# A nanobody against a DUF3224 protein, mutation by mutation

Our target is a DUF3224 domain-containing protein from Maritalea, possibly just one domain of it: MKLSGTYTHFAWDETVVKQINDQQKLSEALVKEEFDGDLKGSASIKMQIFYCEEGTAQYHGFRLFNGTLKGEQGTLTILETGTWTKDKATTNWQIVEGSGTGAFEGATGNGGYEAGHTKQVDWHLELTR

Our starting binder is a nanobody: QVQLVESGGRLVQTGGSLRLSCAASGDTFGINVYGWFRQAPGKEREFVAAIRRFFYYEYYADSVAGRFTISRDNAKNTVALQMNSLKPEDTAIYYCAAGSNVRYESKVAYWGQGTQVTVSS

Predicted structure:
């Protein structure tokens, strides 16, 4: 089943874990998000973000979604990995097998997004159950 | 080092609009967040608005939510504050701010010189 939608960030709590030099640092962030489309509800993601030289970054984290799959309630955990280069994020999603409840029971799949500096992020997810 | 230069502050009438701009220069690679603070006469400097550089996220003080809009031009490395429906209470020196976090004044790494906004009745 091919899913699509948007999300926006509505909270971003970030702490520098280690400053390496003027450009490079490791941060961790707790980010809260609102989903719309085929997934509708809220999520939070705990990320580690490594800021590289020349304003690039790599990040990974677990997104905990709570809401509906086309109107049916459930929860789902998504592993996010990605890079920020040239003012664009490129992100891969992998559903954490065994994490789904309700509408997401037995769910597997992959997806992601590419997003510039925009309020809404357009995502896609291919879900199998 | 980062330098922040504000522009656009002036006298406007109540109900009017004004756009402030902040130009960032220097080694801006470590900046994650740009923002605006303001200081009214006899008051402490207070947070107004912020916008993230990498992932999009903007947030506002309650007193300006719905009236002010922060934006960023990545190509020009500038940050703007569009101020609509201005009130006399918005009279202040407006400061551009930057760093890894600008949620609190104590966490701001770089400040501009400020630009005066005066709203007349």
């Amino acid at each position: 089943m091919k899913l699509s939608g948007t999300y926006t960030h509505f909270a971003w709590d970030e702490t520098v874990v280690k400053q390496i030099n003027d450009q490079q640092k490791l941060s961790e962030a707790l980010v809260k998000e609102e989903f719309d489309g085929d997934l509708k509800g809220s999520a939070s993601i705990k990320m580690q973000i490594f800021y590289c030289e020349e304003g690039t970054a790599q990040y990974h984290g677990f997104r905990l979604f709570n809401g509906t799959l086309k109107g049916e309630q459930g929860t789902l955990t998504i592993l996010e990995t990605g890079t920020w280069t040239k003012d664009k994020a490129t992100t891969n999603w992998q559903i954490v097998e065994g994490s789904g409840t309700g509408a997401f029971e037995g769910a597997t799949g992959n997806g992601g997004y590419e997003a510039g500096h925009t309020k809404q992020v357009d995502w896609h997810l291919e879900l199998t159950r | 080092q980062v330098q922040l230069v504000e522009s656009g502050g002036r006298l406007v009438q109540t109900g009017g609009s004004l756009r402030l701009s902040c130009a960032a220069s220097g080694d801006t690679f470590g900046i994650n967040v740009y923002g605006w603070f303001r200081q009214a006469p006899g008051k402490e400097r207070e947070f107004v608005a912020a916008i993230r550089r990498f992932f999009y996220y903007e947030y506002y003080a309650d007193s300006v939510a719905g009236r002010f809009t922060i934006s960023r031009d990545n190509a020009k490395n500038t940050v703007a504050l569009q101020m609509n429906s201005l009130k006399p209470e918005d009279t202040a020196i407006y400061y551009c701010a930057a760093g890894s976090n600008v949620r609190y004044e104590s966490k701001v790494a770089y400040w501009g010189q400020g630009t005066q906004v005066t709203v007349s009745s």

The site we will look at is a stretch of the target's strands, with aromatics such as W12, Y51 and W84 alongside the charged E14 and K25. Loops carrying D22, Q23, E54 and H117 complete it. Every structure and binding effect here is a computed prediction and may be mistaken.

Each design is compared with the best one so far, which I call the template. We begin with the starting nanobody, whose placement on the target is uncertain. Positions are numbered sequentially along each chain, not by an antibody scheme.

## The CDR2 loop

We start with Y to S at position 56, in the binder's CDR2. This variant is predicted to bind more weakly than the template. Serine gives up a large aromatic surface, but neither design settles into a reliable pose, so I cannot point to a lost contact.

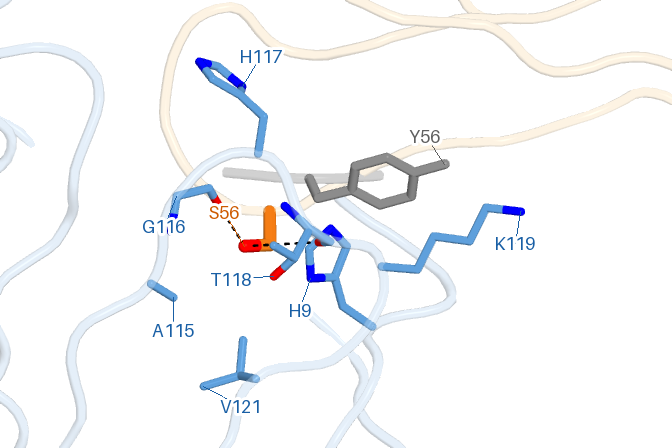
The mutation Y to S at position 56 near target H9, H117, T118 and K119, with the old side chain gray, the new one orange and target residues blue. In every panel, a dashed line is a polar contact in that particular model; the text counts only contacts that most of the models share.

Next comes F to M at position 54. Predicted binding surpasses that of the template. We now have a credible pose, with M54 resting against the target's Y51 and W84. Methionine is hydrophobic but flexible, and it may fit between these rings more easily than a rigid phenylalanine. This design becomes the template.

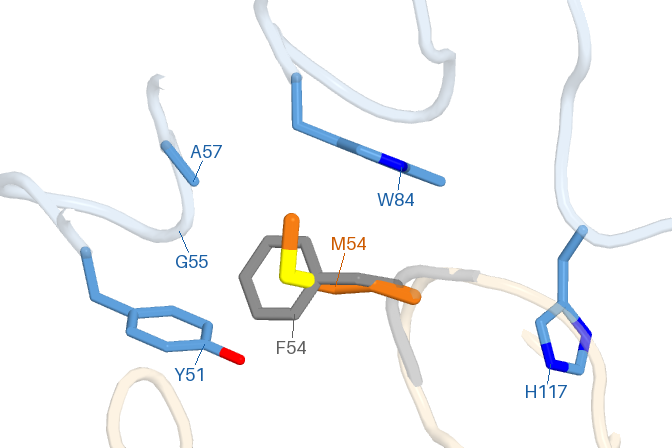
The mutation F to M at position 54, with target Y51, A57, W84 and H117.

Now take R to N at position 52 together with M to R at position 54. The binder bearing both is expected to engage the target far less tightly than the template does. In the template, R52 lies against target W12, forms a salt bridge with E14 and hydrogen-bonds through its backbone to H117. Asparagine is short and neutral, while the new arginine brings a charge to where M54 met aromatic rings. The pose becomes uncertain, and either mutation could be responsible.

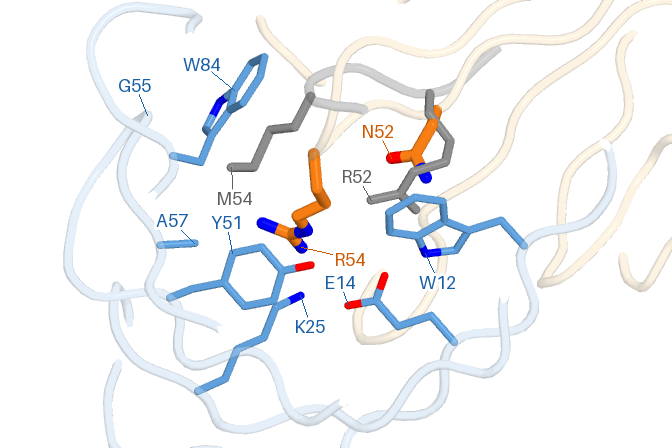
The mutations R to N at position 52 and M to R at position 54, with target W12, E14, Y51 and W84.

What about Y to I at position 56? The computed verdict is greatly reduced binding. The template's Y56 lies along the target's H117, T118 and K119, and its backbone hydrogen-bonds to H9. With isoleucine there is no dependable pose, which suggests that a branched hydrophobic group is a poor substitute for the flat ring.

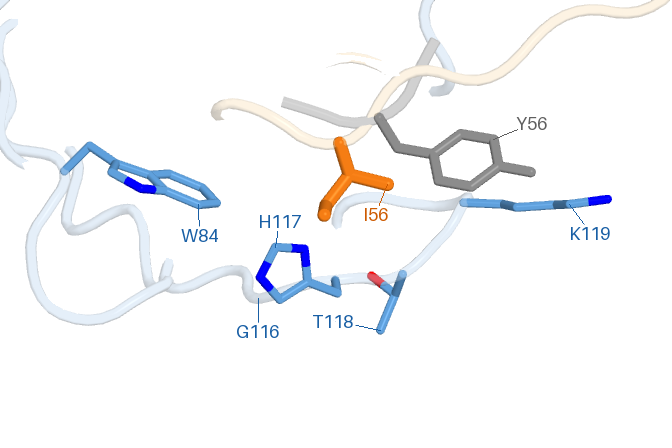
The mutation Y to I at position 56, with target H117, T118 and K119.

We turn to R to K at position 52. This variant is predicted to show weaker binding than the template. Lysine keeps the positive charge, yet the binder can no longer be placed with confidence. My inference is that arginine's broad, flat tip matters, since it can lie against target W12 while pairing with E14.

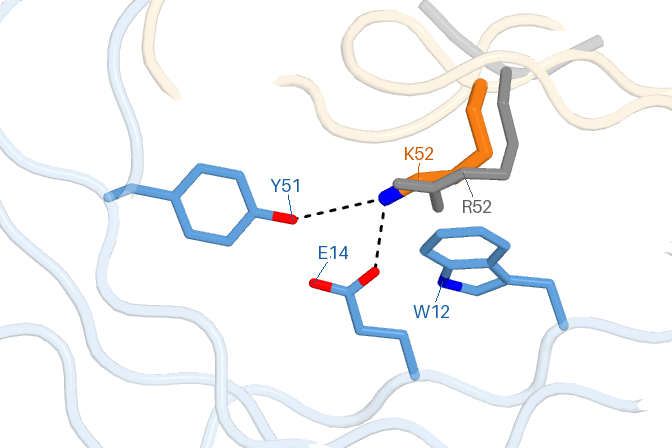
The mutation R to K at position 52, with target W12, E14 and Y51.

Then we have Y to N at position 57. Modelled binding trails far behind that of the template. Y57 covers the target strand from H9 through W12 and makes a hydrogen bond to the backbone of F10. Asparagine can form hydrogen bonds too, but is probably too small to cover that stretch, and no clear pose emerges.

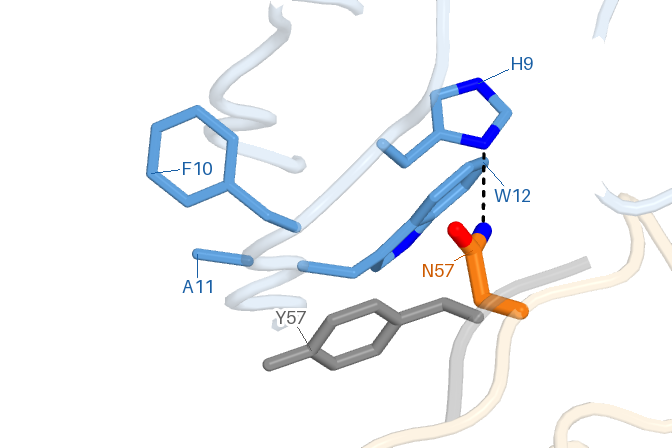
The mutation Y to N at position 57, with target H9, F10, A11 and W12.

The next design combines I to L at position 51 with Y to P at position 57. It is predicted to hold the target much less tightly than the template does. The template's I51 touches target H117, and leucine would offer the same bulk in a different shape. Proline removes the ring that covered the target strand and also constrains the backbone. The pose is unresolved, and we cannot divide the blame.

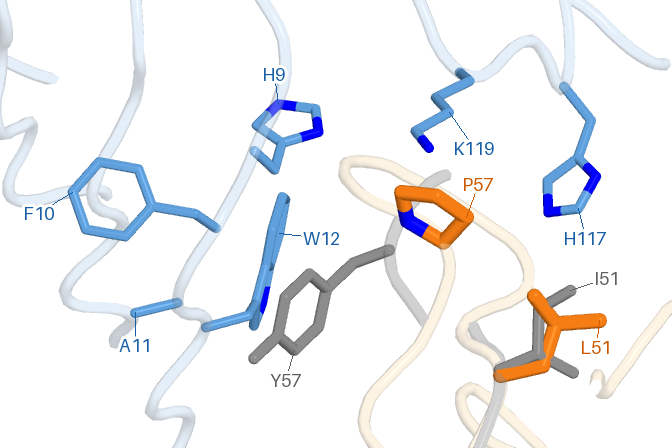
The mutations I to L at position 51 and Y to P at position 57, laid onto the template's pose, with target H9 to W12, H117 and K119.

Now consider I to V at position 51. The predicted verdict is reduced binding, with no trustworthy pose. Valine is just one carbon smaller than isoleucine. That may be enough to loosen the contact with target H117 or to weaken the support for the binder's own loop.

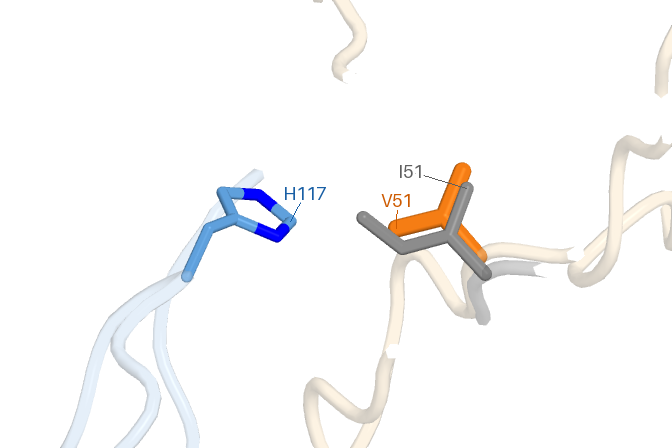
The mutation I to V at position 51, with target H117.

## CDR1 and CDR2 side by side

In CDR1, we try F to Y at position 29. This variant is expected to bind more strongly than the template. F29 sits against the target's Q23 and E54, and tyrosine keeps both while also reaching G55. A ring with a polar tip plausibly suits these polar loops. Elsewhere, binder N74 comes against target H117, and binder Y57 loses its hydrogen bond to F10. We carry Y29 forward with M54 as the new template.

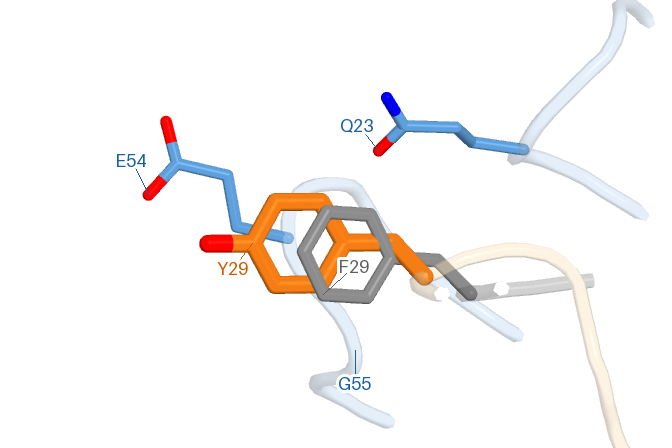
The mutation F to Y at position 29, with target Q23, E54 and G55.

Back in CDR2, we pair Y to F at position 56 with Y to M at position 57. Computed binding falls short of the template's. F56 keeps the tyrosine's contacts, while M57 still covers target H9 to A11 but misses W12.

The neighbours shift too. Binder M54 gains target G55 and T56, but Y29 loses G55, F55 loses H9, and R52 loses its backbone bond to H117. I suspect the missing ring at 57, although this pair cannot establish that.

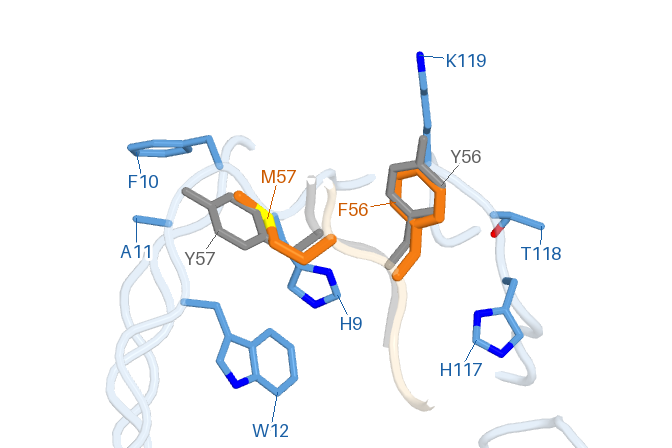
The mutations Y to F at position 56 and Y to M at position 57, with target H9 to W12 and H117 to K119.

Next are G to N at position 30 and F to Y at position 55. The binder bearing these is predicted to engage the target far less tightly than the template does. G30 only grazes the target's D22 and K25, whereas F55 nestles among target H9, W12, Y59, W84, A89 and Y113. An added hydroxyl might crowd that largely aromatic pocket, or replacing glycine might strain CDR1. Without a reliable pose, both explanations stay open.

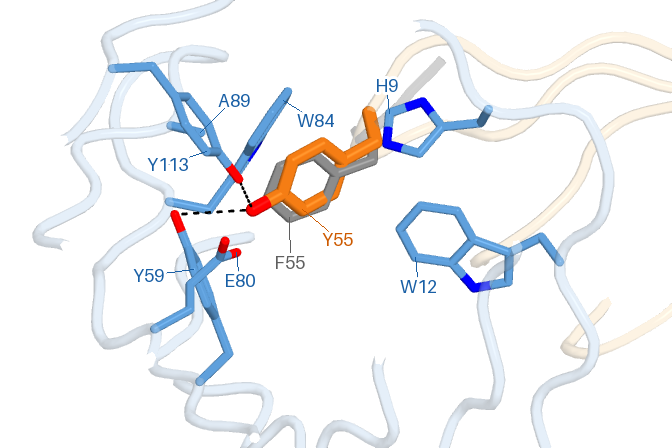
The mutation F to Y at position 55, with target H9, W12, Y59, W84, A89 and Y113.

We return to CDR2 alone for Y to T at position 56. The modelled verdict is sharply reduced binding, and the pose is uncertain. Threonine retains a hydroxyl but has little surface to lay along target H117 to K119. Serine, isoleucine and threonine all fare poorly here, while the design with phenylalanine at least keeps the contacts, so the ring seems to be what counts.

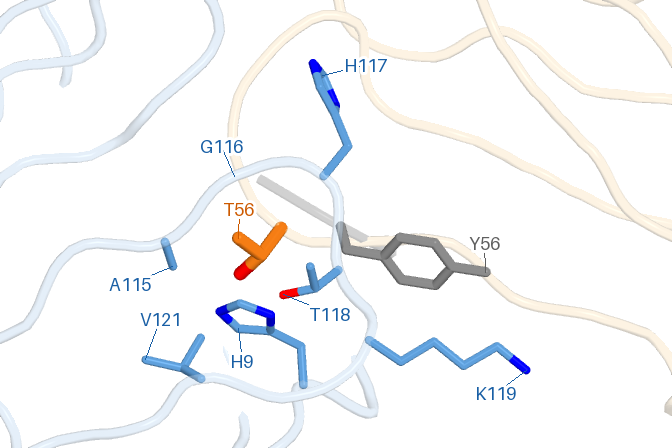
The mutation Y to T at position 56, with target H9, H117, T118 and K119.

Now we combine Y to H at position 29 with R to N at position 52. This variant is expected to bind much more weakly than the template, and it has no convincing pose. Histidine offers a smaller ring to the target's Q23, E54 and G55, and asparagine cannot make the salt bridge to E14. Every replacement of R52 so far has come with a predicted loss, so we cannot judge histidine separately.

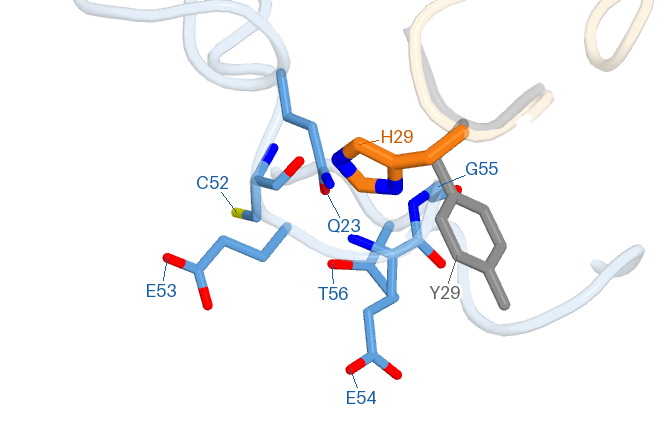
The mutation Y to H at position 29, laid onto the template's pose, with target Q23, E54 and G55.

## CDR1 and CDR3

Here are N to M at position 32, in CDR1, and S to N at position 100, in CDR3. Predicted binding far surpasses that of the template. N32 hydrogen-bonds to target K25 and touches Y51, whereas methionine gives up that bond and spreads across E14, V16, K25 and Y51. S100 only brushes K25, whereas asparagine rests on V16 and K25 and hydrogen-bonds to Q19.

Both longer side chains reach target V16, so fuller coverage of this patch is a likely explanation, though neither earns the credit alone. Binder D27 also gains a hydrogen bond to Q23 while approaching the like-charged D22, and R52 loses its backbone bond to H117. Both mutations enter the template.

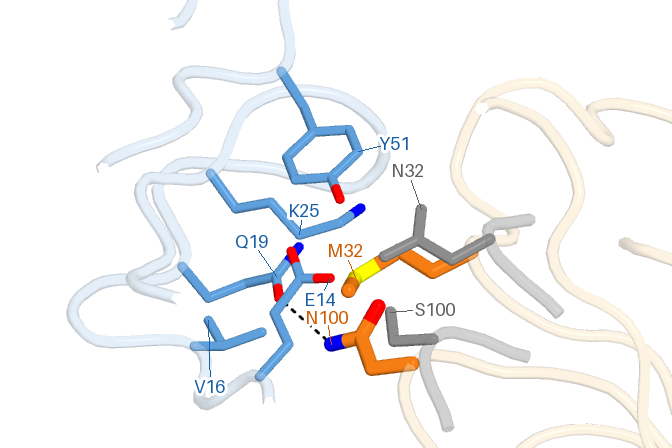
The mutations N to M at position 32 and S to N at position 100, with target E14, V16, Q19, K25 and Y51.

Further along CDR3, we try Y to T at position 104. This binder is expected to engage the target about as tightly as the template does. Neither side chain makes a lasting contact with the target, which probably explains the tolerance. The template keeps its tyrosine.

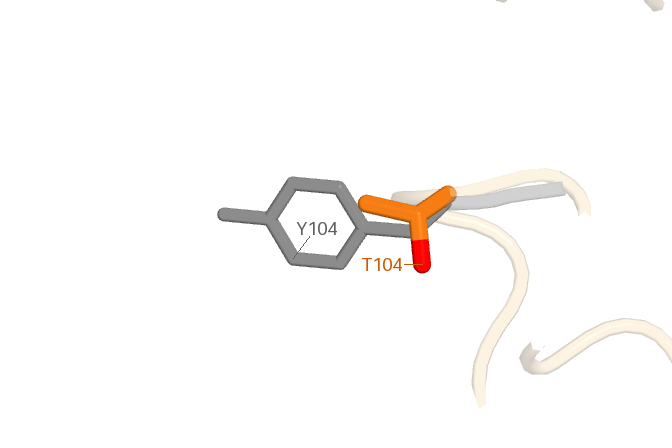
The mutation Y to T at position 104, with no target residue close enough to be drawn.

## The whole interface

The best design overall carries Y29, M32, M54 and N100. It has a confidently modelled interface and is predicted to bind far better than the start.

Here is its sequence: QVQLVESGGRLVQTGGSLRLSCAASGDTYGIMVYGWFRQAPGKEREFVAAIRRMFYYEYYADSVAGRFTISRDNAKNTVALQMNSLKPEDTAIYYCAAGNNVRYESKVAYWGQGTQVTVSS

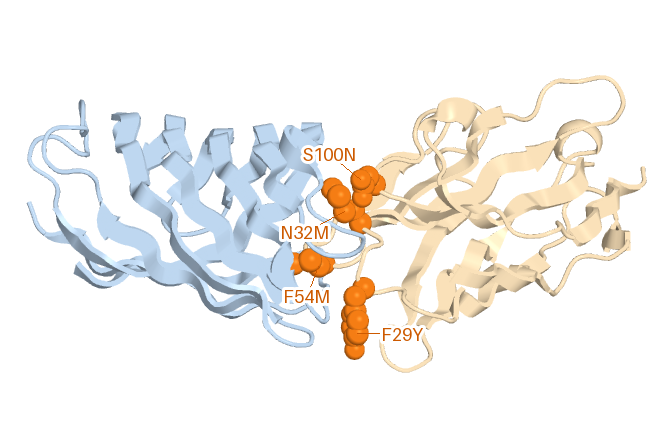
The final complex, with the target pale blue, the binder pale orange and the side chains that differ from the start as orange spheres.

So what does this target want? The predictions favor a CDR2 that presents isoleucine at 51 to target H117, arginine at 52 to W12 and E14, and methionine at 54 to Y51, A57 and W84. Phenylalanine at 55 fills the aromatic pocket, and tyrosines at 56 and 57 cover the H117 loop and the strand from H9 to W12. Around that core, they favor tyrosine at 29 against the polar loops, and methionine at 32 together with asparagine at 100 over V16 and K25.

They argue against shrinking I51, replacing R52 even with lysine, and giving up the rings at 56 or 57. Arginine at 54, tyrosine at 55, asparagine at 30, histidine at 29 and leucine at 51 deserve caution, though each appears only alongside another mutation. Above all, the predictions favor side chains with the reach and shape to cover the target's surface, with a positive charge placed to meet its E14.